# Substitutions in an antibody Fv directed at an Escherichia coli fimbrial protein

## The covered surface

The Fv covers a patch of strands and adjoining loops on a fimbrial family protein from Escherichia coli. This surface mixes acidic and amide side chains with aromatic rings and a proline.

Target sequence: MEFGNVFINKINGTNYRQDAKYTLSCGNKASDDLQMQLKGNTAVINGETVLSTNIAGLGVRIENAADNSLFAVGENTWTPFNFNTQPQLKAVPVKQSGVQLTPSEFNASLTMVVDYQ

Starting Fv: VH: QVQLVQSGAEVKKPGESVKVSCKASGYDFTKYIIHWVRQAPGQGLEWMGWIRARSDSMQYNEKFKGRVTITADKSTSTAYMELSSLRSEDTAVYYCARMLGKETYWGQGTTVTVSS VL: DIQMTQSPSSLSASVGDRVTITCKASQNLNGALAWYQQKPGKAPKLLISSASTLASGVPSRFSGSGSGTDFTLTISSLQPEDFATYFCQQKLRYPRTFGQGTKVEIK

In silico complex, binder last:
């Protein structure tokens, strides 16, 4: 996914929010009771654990679209779900208060791990 | 048939550690999560954490983070829970469980008594 | 953390009575709720998964209902072996949390 051109003065925790789409295909699954982990490098931005980017002070907040809450990212952080009601995810850039950012290309990456509960 | 068989009762003093075992049989131990849950006398159930042996992935209840270590031995199909810096309020029955859908199985429980 | 509140804390009933136990969650569970039976000195036994699905080997007199934050366990005709403590458990989030239990006693 791509955010396009992101203006530093417009980063406010809601601007540039994008769908983080994914597809799960499960053939012979033993149960619909699953869980996922979003693995990646993390940073704490404004008190929340988010995906880190290549730019210090700039991160990507992953959200549960159902309630706009922070979706957990990191090691040993798992979210249960049912295959038929999969979490809808959004991603939004966030900036640490008081940090001056220099215009630059930024990226972040994560790996989704899915397994049974 | 799925079985979870736990180690025997333990009596400990405050400050010591306890390690409870849970041997699984009747299924592929590496594929399914083992949960640890405790129950103090006359109290409800309290979830402590889980492990999946295949990946050594785990999650702890934050309440116990720093004091609990959950491990698994794939070669013996055995999960372990170790609780350190024991206090009298850690007196409880400790259970291991497989909790997936309508196929949920519990160990018989291990009584841990912490007294001075 | 999701708080689970059961009511009543205890009840007295006779064999043959219909018994209902309620469980309220601090947030919507999307049906991710289980019910357990526990007898003294024994491990819990699963009765109901996914709010309403009867577990293997559980008599049909047990049923679960509810959605969102409000769930009910019903025993349609209480039997002598049903005198026990009953717990709900939410399975939506970690940490897993349980209701405080409802003790069903002989009247």

All structures and effects on binding described here are computed, not measured. Numbering is sequential along each chain. Binder residues are marked HC (heavy chain) or LC (light chain), and unmarked residues belong to the target. Each step is built on, and compared with, the incumbent, the best design so far.

Initially, HC R52 and HC R54 form salt bridges with D115, HC I33 lies against Q117, and HC L100 rests among S31, D33, Y116 and Q117. HC W50 and LC Y94 both meet W78.

## Contacts around D115, Y116 and Q117

In step 1, HC R54H + LC Y94M + LC R96H is predicted to bind far more weakly. The replaced residues supply a D115 salt bridge, hydrogen bonds to Q35 and Q117, and a ring against W78 and P80. The variant has no reliable pose, so these possible losses cannot be separated.

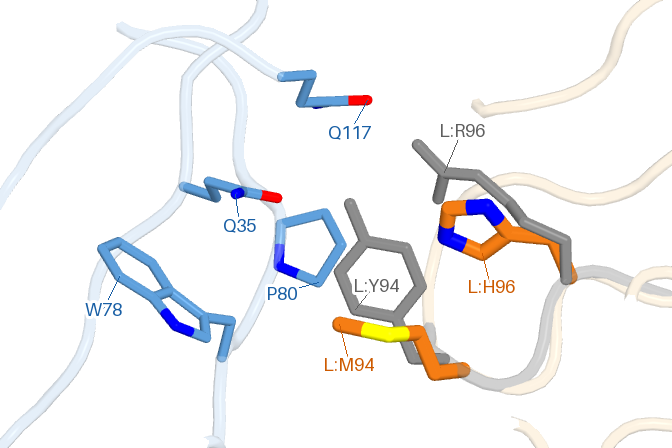
LC Y94M and LC R96H overlaid on the incumbent's pose near Q35, W78, P80 and Q117, with old side chains gray, new ones orange and target residues blue. These views use one predicted model apiece and draw its polar contacts as dashes; the text goes by what most predictions agree on, which may be fewer bonds.

Step 2, HC R52Y + HC L100E + LC K91L, also makes predicted binding much weaker. The pose becomes uncertain. Tyrosine cannot reproduce the HC R52 salt bridge, and glutamate at HC 100 would place negative charge beside D33. LC K91 only grazes P80 and Q117 beforehand.

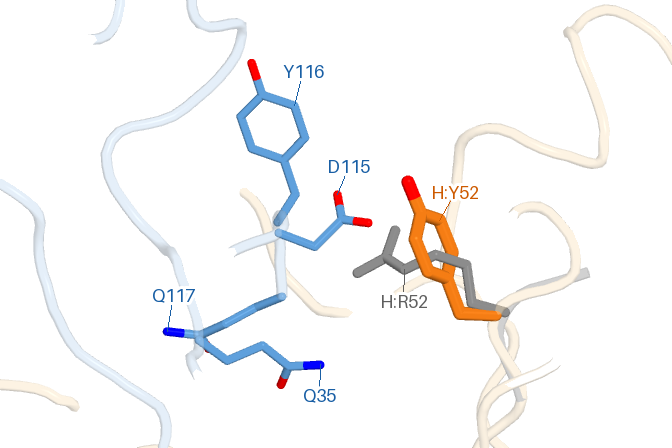
HC R52Y overlaid on the incumbent's pose near D115, Y116 and Q117.

For step 3, HC K31I + HC I33N + LC R96Y, the predicted effect is positive. In CDR-H1, HC N33 keeps the contact with Q117 and adds hydrogen bonds to Q35 and the Y116 backbone, suggesting that a small amide suits this polar site. HC I31 remains marginal to Y116, and LC Y96 preserves the hydrogen bond to Q117. Although HC R54 loses its salt bridge, all three substitutions enter the incumbent.

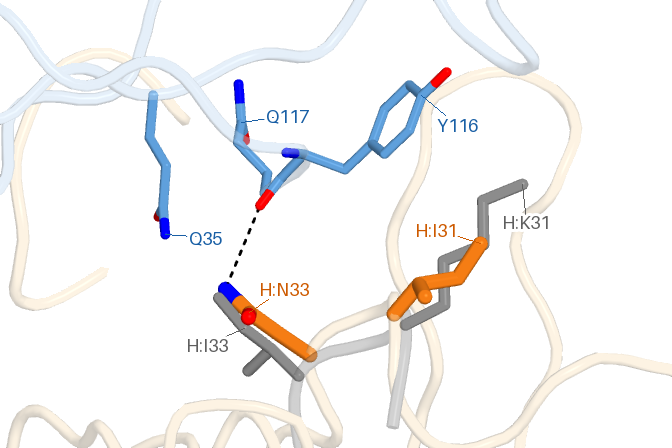
HC I33N and HC K31I with Q35, Y116 and Q117.

Step 4 introduces HC M99D + HC L100P + LC Y96A, and predicted binding is weaker. Proline in CDR-H3 only brushes S31 and D33, whereas leucine lies against S31, Y116 and Q117. Alanine gives up the Q117 hydrogen bond, and HC N33 loses its bond to Y116. HC 99 stays peripheral, so the thinner contact elsewhere is the likelier cause.

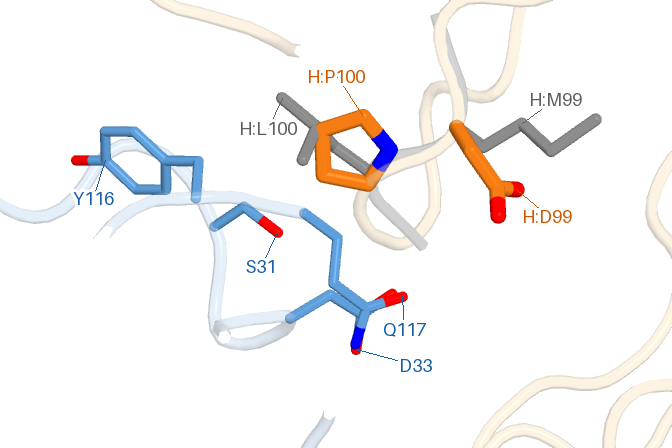
HC L100P and HC M99D with S31, D33, Y116 and Q117.

With HC R52K + LC N30D + LC L92S in step 5, predicted binding is essentially unchanged. Lysine in CDR-H2 drops the salt bridge but still lies against D115 and bonds to the Y116 backbone, so that ion pair appears dispensable. The two LC positions hardly reach the target before or after. The incumbent stays.

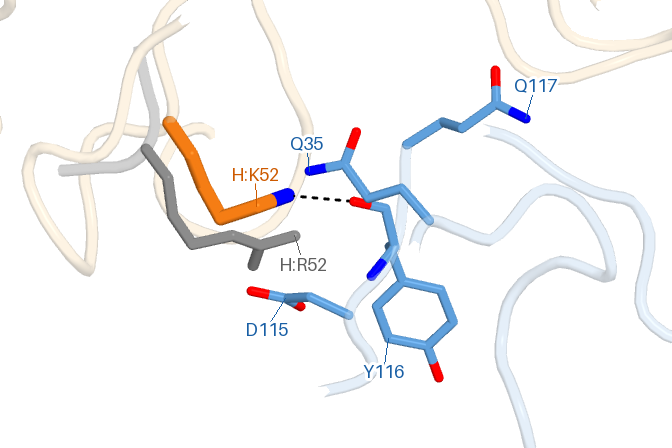
HC R52K with D115, Y116 and Q117.

## CDR-L3 and the surface around P80

Step 6, LC K91T + LC R93K, has a strongly negative predicted effect. No dependable pose results. In the incumbent, LC K91 forms a salt bridge with D33, while LC R93 merely skirts N64, T79 and P80. Removing the charge at LC 91 is thus the more plausible cause, though it is not tested alone.

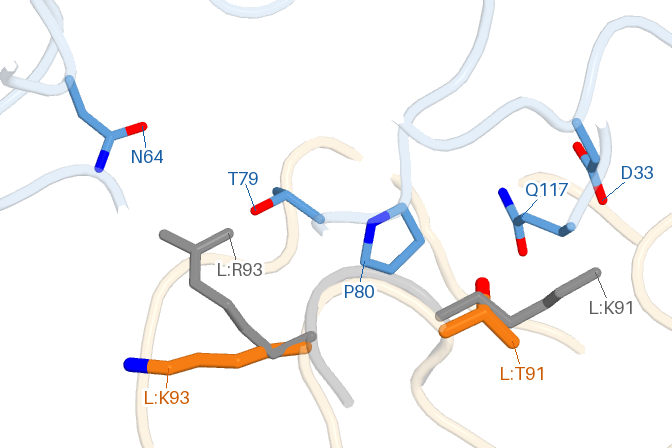
LC R93K and LC K91T overlaid on the incumbent's pose near D33, N64, T79 and P80.

In step 7, HC W50R + LC Y94G + LC Y96D is predicted to bind much more weakly. Three aromatic side chains go at once, along with their packing on Q35, W78 and P80 and their hydrogen bonds to Q35 and Q117. The Fv shifts, the new charged residues find no stable partner, and HC N33 loses its bonds to Q35 and Y116. These rings probably help to fix the binder's orientation.

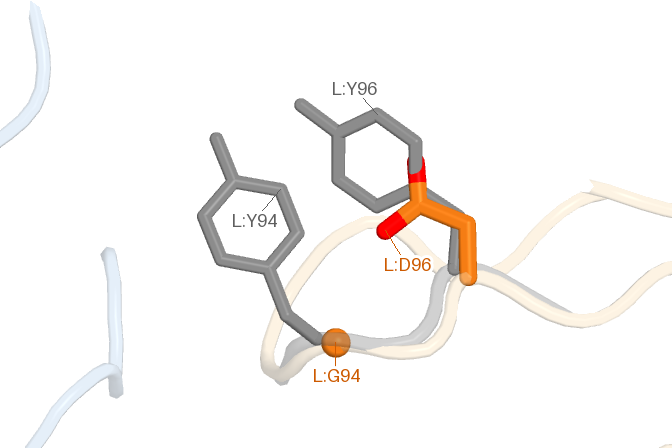
LC Y94G and LC Y96D, with the old binder overlaid on the new pose and no target residue near enough to draw.

## The heavy-chain loops facing Q35 and Y116

Predicted binding is far weaker for step 8, HC Y32S + HC N33I + LC R93N. The complex cannot be placed with confidence. Serine lacks the ring that lies against A30 and Y116, and isoleucine has no side-chain hydrogen-bonding group. Since the starting design accommodates HC I33, that reversion may not account for the whole loss.

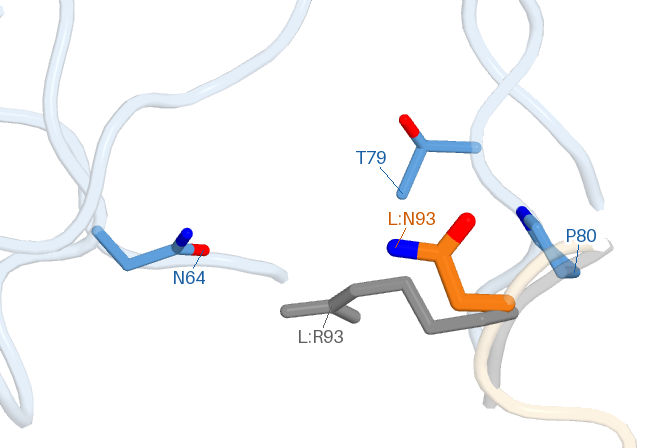
LC R93N overlaid on the incumbent's pose near N64, T79 and P80.

Step 9, HC N33G + HC H35N + HC L100K, likewise has a large negative predicted effect. Again the pose is unreliable. Glycine removes the amide facing Q35, and lysine puts a charge where leucine packs against Y116 and Q117. HC H35 has only a glancing contact with Q117 to lose.

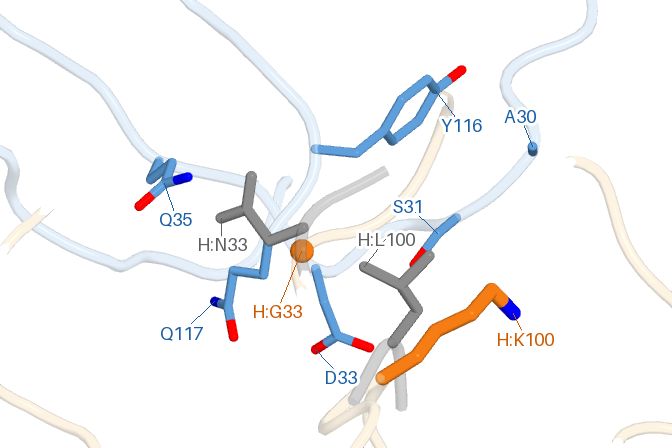
HC L100K and HC N33G with S31, D33, Q35, Y116 and Q117.

HC I31V + HC R52V + LC R93E, step 10, is predicted to bind far more weakly. No trustworthy pose emerges. Valine at HC 52 is short and nonpolar, and presumably cannot engage D115 and the Y116 backbone as arginine and lysine do. The charge reversal at LC 93 may also contribute.

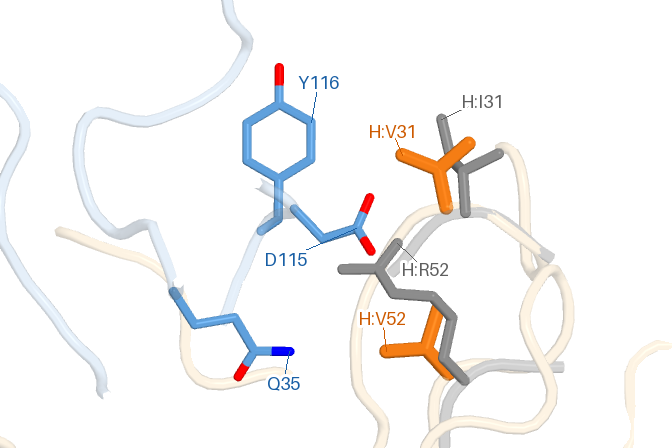
HC R52V and HC I31V overlaid on the incumbent's pose near Q35, D115 and Y116.

In step 11, HC N33Y + HC R52I + HC L100I leaves predicted binding much weaker. All three positions contact Y116 in the incumbent, and the variant has no well-defined pose. Tyrosine may crowd the asparagine's site, while isoleucine at HC 52 offers no polar group to the target.

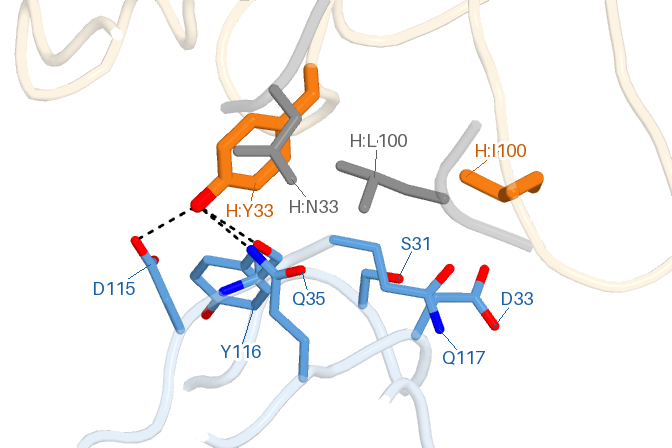
HC N33Y and HC L100I with S31, D33, Q35, Y116 and Q117.

## CDR-H3 and the light-chain side of the interface

Step 12, HC R52K + LC L92Y, is predicted to bind more tightly. Lysine behaves as in step 5, and HC N33 again loses its bond to Y116. At LC 92, a leucine that only grazes T79 and P80 becomes a tyrosine hydrogen-bonded to N64. Because HC R52K also appears in a neutral variant, the tyrosine's longer reach and hydroxyl are the likelier source of the gain. Both substitutions are carried forward.

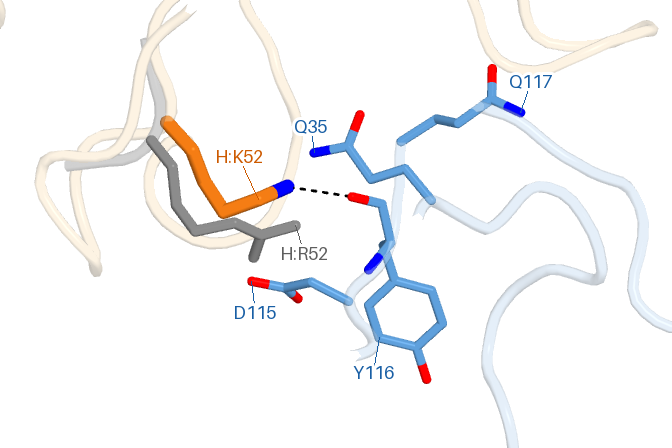
HC R52K with Q35, D115, Y116 and Q117.

For step 13, HC M58K + HC G101S + LC R93K, the predicted effect is about neutral. Serine keeps the backbone hydrogen bond to D33 and adds another from its side chain, while HC 58 loses faint contacts with N76 and W78. LC 93 stays peripheral. The contacts do not explain why the extra bond brings no net gain, and the incumbent is retained.

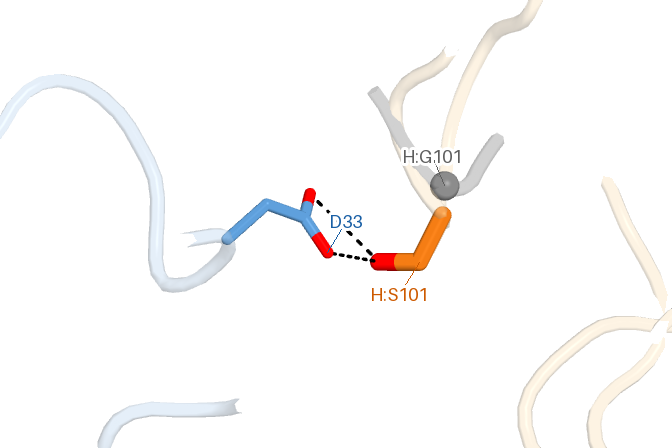
HC G101S with D33.

With HC S55Y + HC G101Y + LC A32Y in step 14, predicted binding is stronger. HC Y101 preserves the backbone bond to D33, lies against D33, F81, N82 and Q117, and hydrogen-bonds to Q117 and the F81 backbone. LC Y32 in CDR-L1 bonds to the N82 backbone and to both backbone and side chain of T85, where alanine makes no lasting contact. HC Y55 settles against D115.

LC R93 takes over the N64 bond from LC Y92, and LC Y96 loses its bond to Q117. Large side chains with polar tips appear to fill space that the small residues leave open, though their individual shares are unresolved. This variant becomes the incumbent.

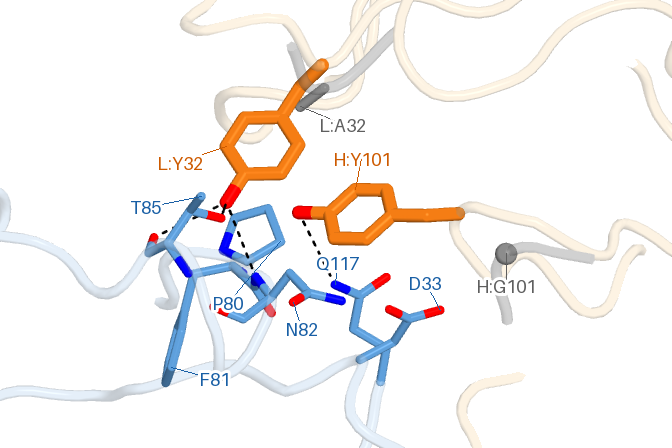
HC G101Y and LC A32Y with D33, F81, N82, T85 and Q117.

The predicted effect of step 15, LC Y32G + LC Y96W, is strongly negative. Glycine abandons N82 and T85, and HC Y101 loses its hold on F81 and its bond to Q117. Tryptophan still rests on P80. LC Y32 may therefore also brace CDR-H3, although the bulkier ring at LC 96 could be what disturbs that loop.

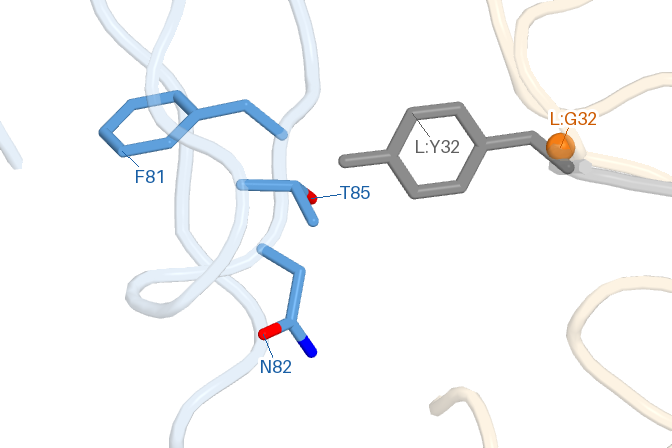
LC Y32G with F81, N82 and T85.

Step 16, LC K91M + LC Y94M, is predicted to bind far more weakly. The pose shifts, and LC M94 meets N76 instead of Q35, W78 and P80. HC N33 and HC W50 also lose contacts with Q35. Loss of the tyrosine's ring and hydroxyl is a plausible cause, but LC K91 may matter despite only brushing P80 in this incumbent.

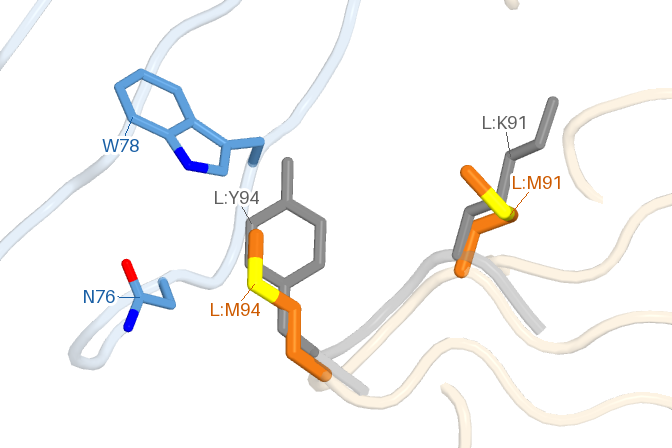
LC Y94M and LC K91M near N76 and W78, with the old binder overlaid on the new pose.

In step 17, HC N33Y + LC Y32F makes predicted binding much weaker. The pose is again uncertain. Phenylalanine lacks the hydroxyl available to N82 and T85, and HC Y33, as in step 11, puts a large ring where a compact amide bonds to Q35. Either could be responsible.

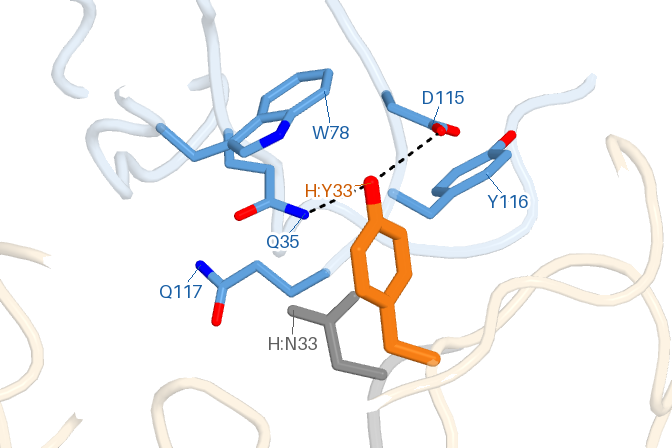
HC N33Y with Q35, W78, Y116 and Q117.

## The assembled interface

The best design overall is that of step 14, which carries HC K31I + HC I33N + HC R52K + HC S55Y + HC G101Y + LC A32Y + LC L92Y + LC R96Y. It is predicted to bind much more tightly than the starting Fv, with a confidently modelled interface.

Final Fv: VH: QVQLVQSGAEVKKPGESVKVSCKASGYDFTIYNIHWVRQAPGQGLEWMGWIKARYDSMQYNEKFKGRVTITADKSTSTAYMELSSLRSEDTAVYYCARMLYKETYWGQGTTVTVSS VL: DIQMTQSPSSLSASVGDRVTITCKASQNLNGYLAWYQQKPGKAPKLLISSASTLASGVPSRFSGSGSGTDFTLTISSLQPEDFATYFCQQKYRYPYTFGQGTKVEIK

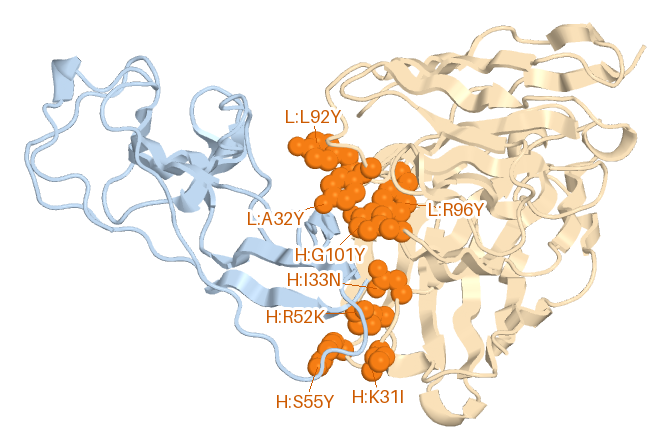
The whole final complex, with the target pale blue, the binder pale orange and side chains that differ from the start as orange spheres.

## What this target wants from a binder

The predictions favor aromatic side chains over the W78 and P80 surface: HC W50, LC Y94 with its hydrogen bond to Q35, and LC Y96. They also favor tyrosines at HC 101 and LC 32, which combine bulk with hydrogen bonding toward F81, N82, T85 and Q117. Tyrosines at HC 55 and LC 92 accompany predicted gains at the rim.

Toward Q35 and the D115 to Q117 stretch, the preferred residues are a compact amide at HC 33, leucine at HC 100, and arginine or lysine at HC 52. A salt bridge to D115 does not appear necessary.

The changes to avoid are shrinking the contacting aromatics, placing a large ring at HC 33, putting charge or proline at HC 100, and removing the basic side chain at HC 52 or LC 91. Each occurs only alongside other substitutions, so these preferences are inferences from combined changes.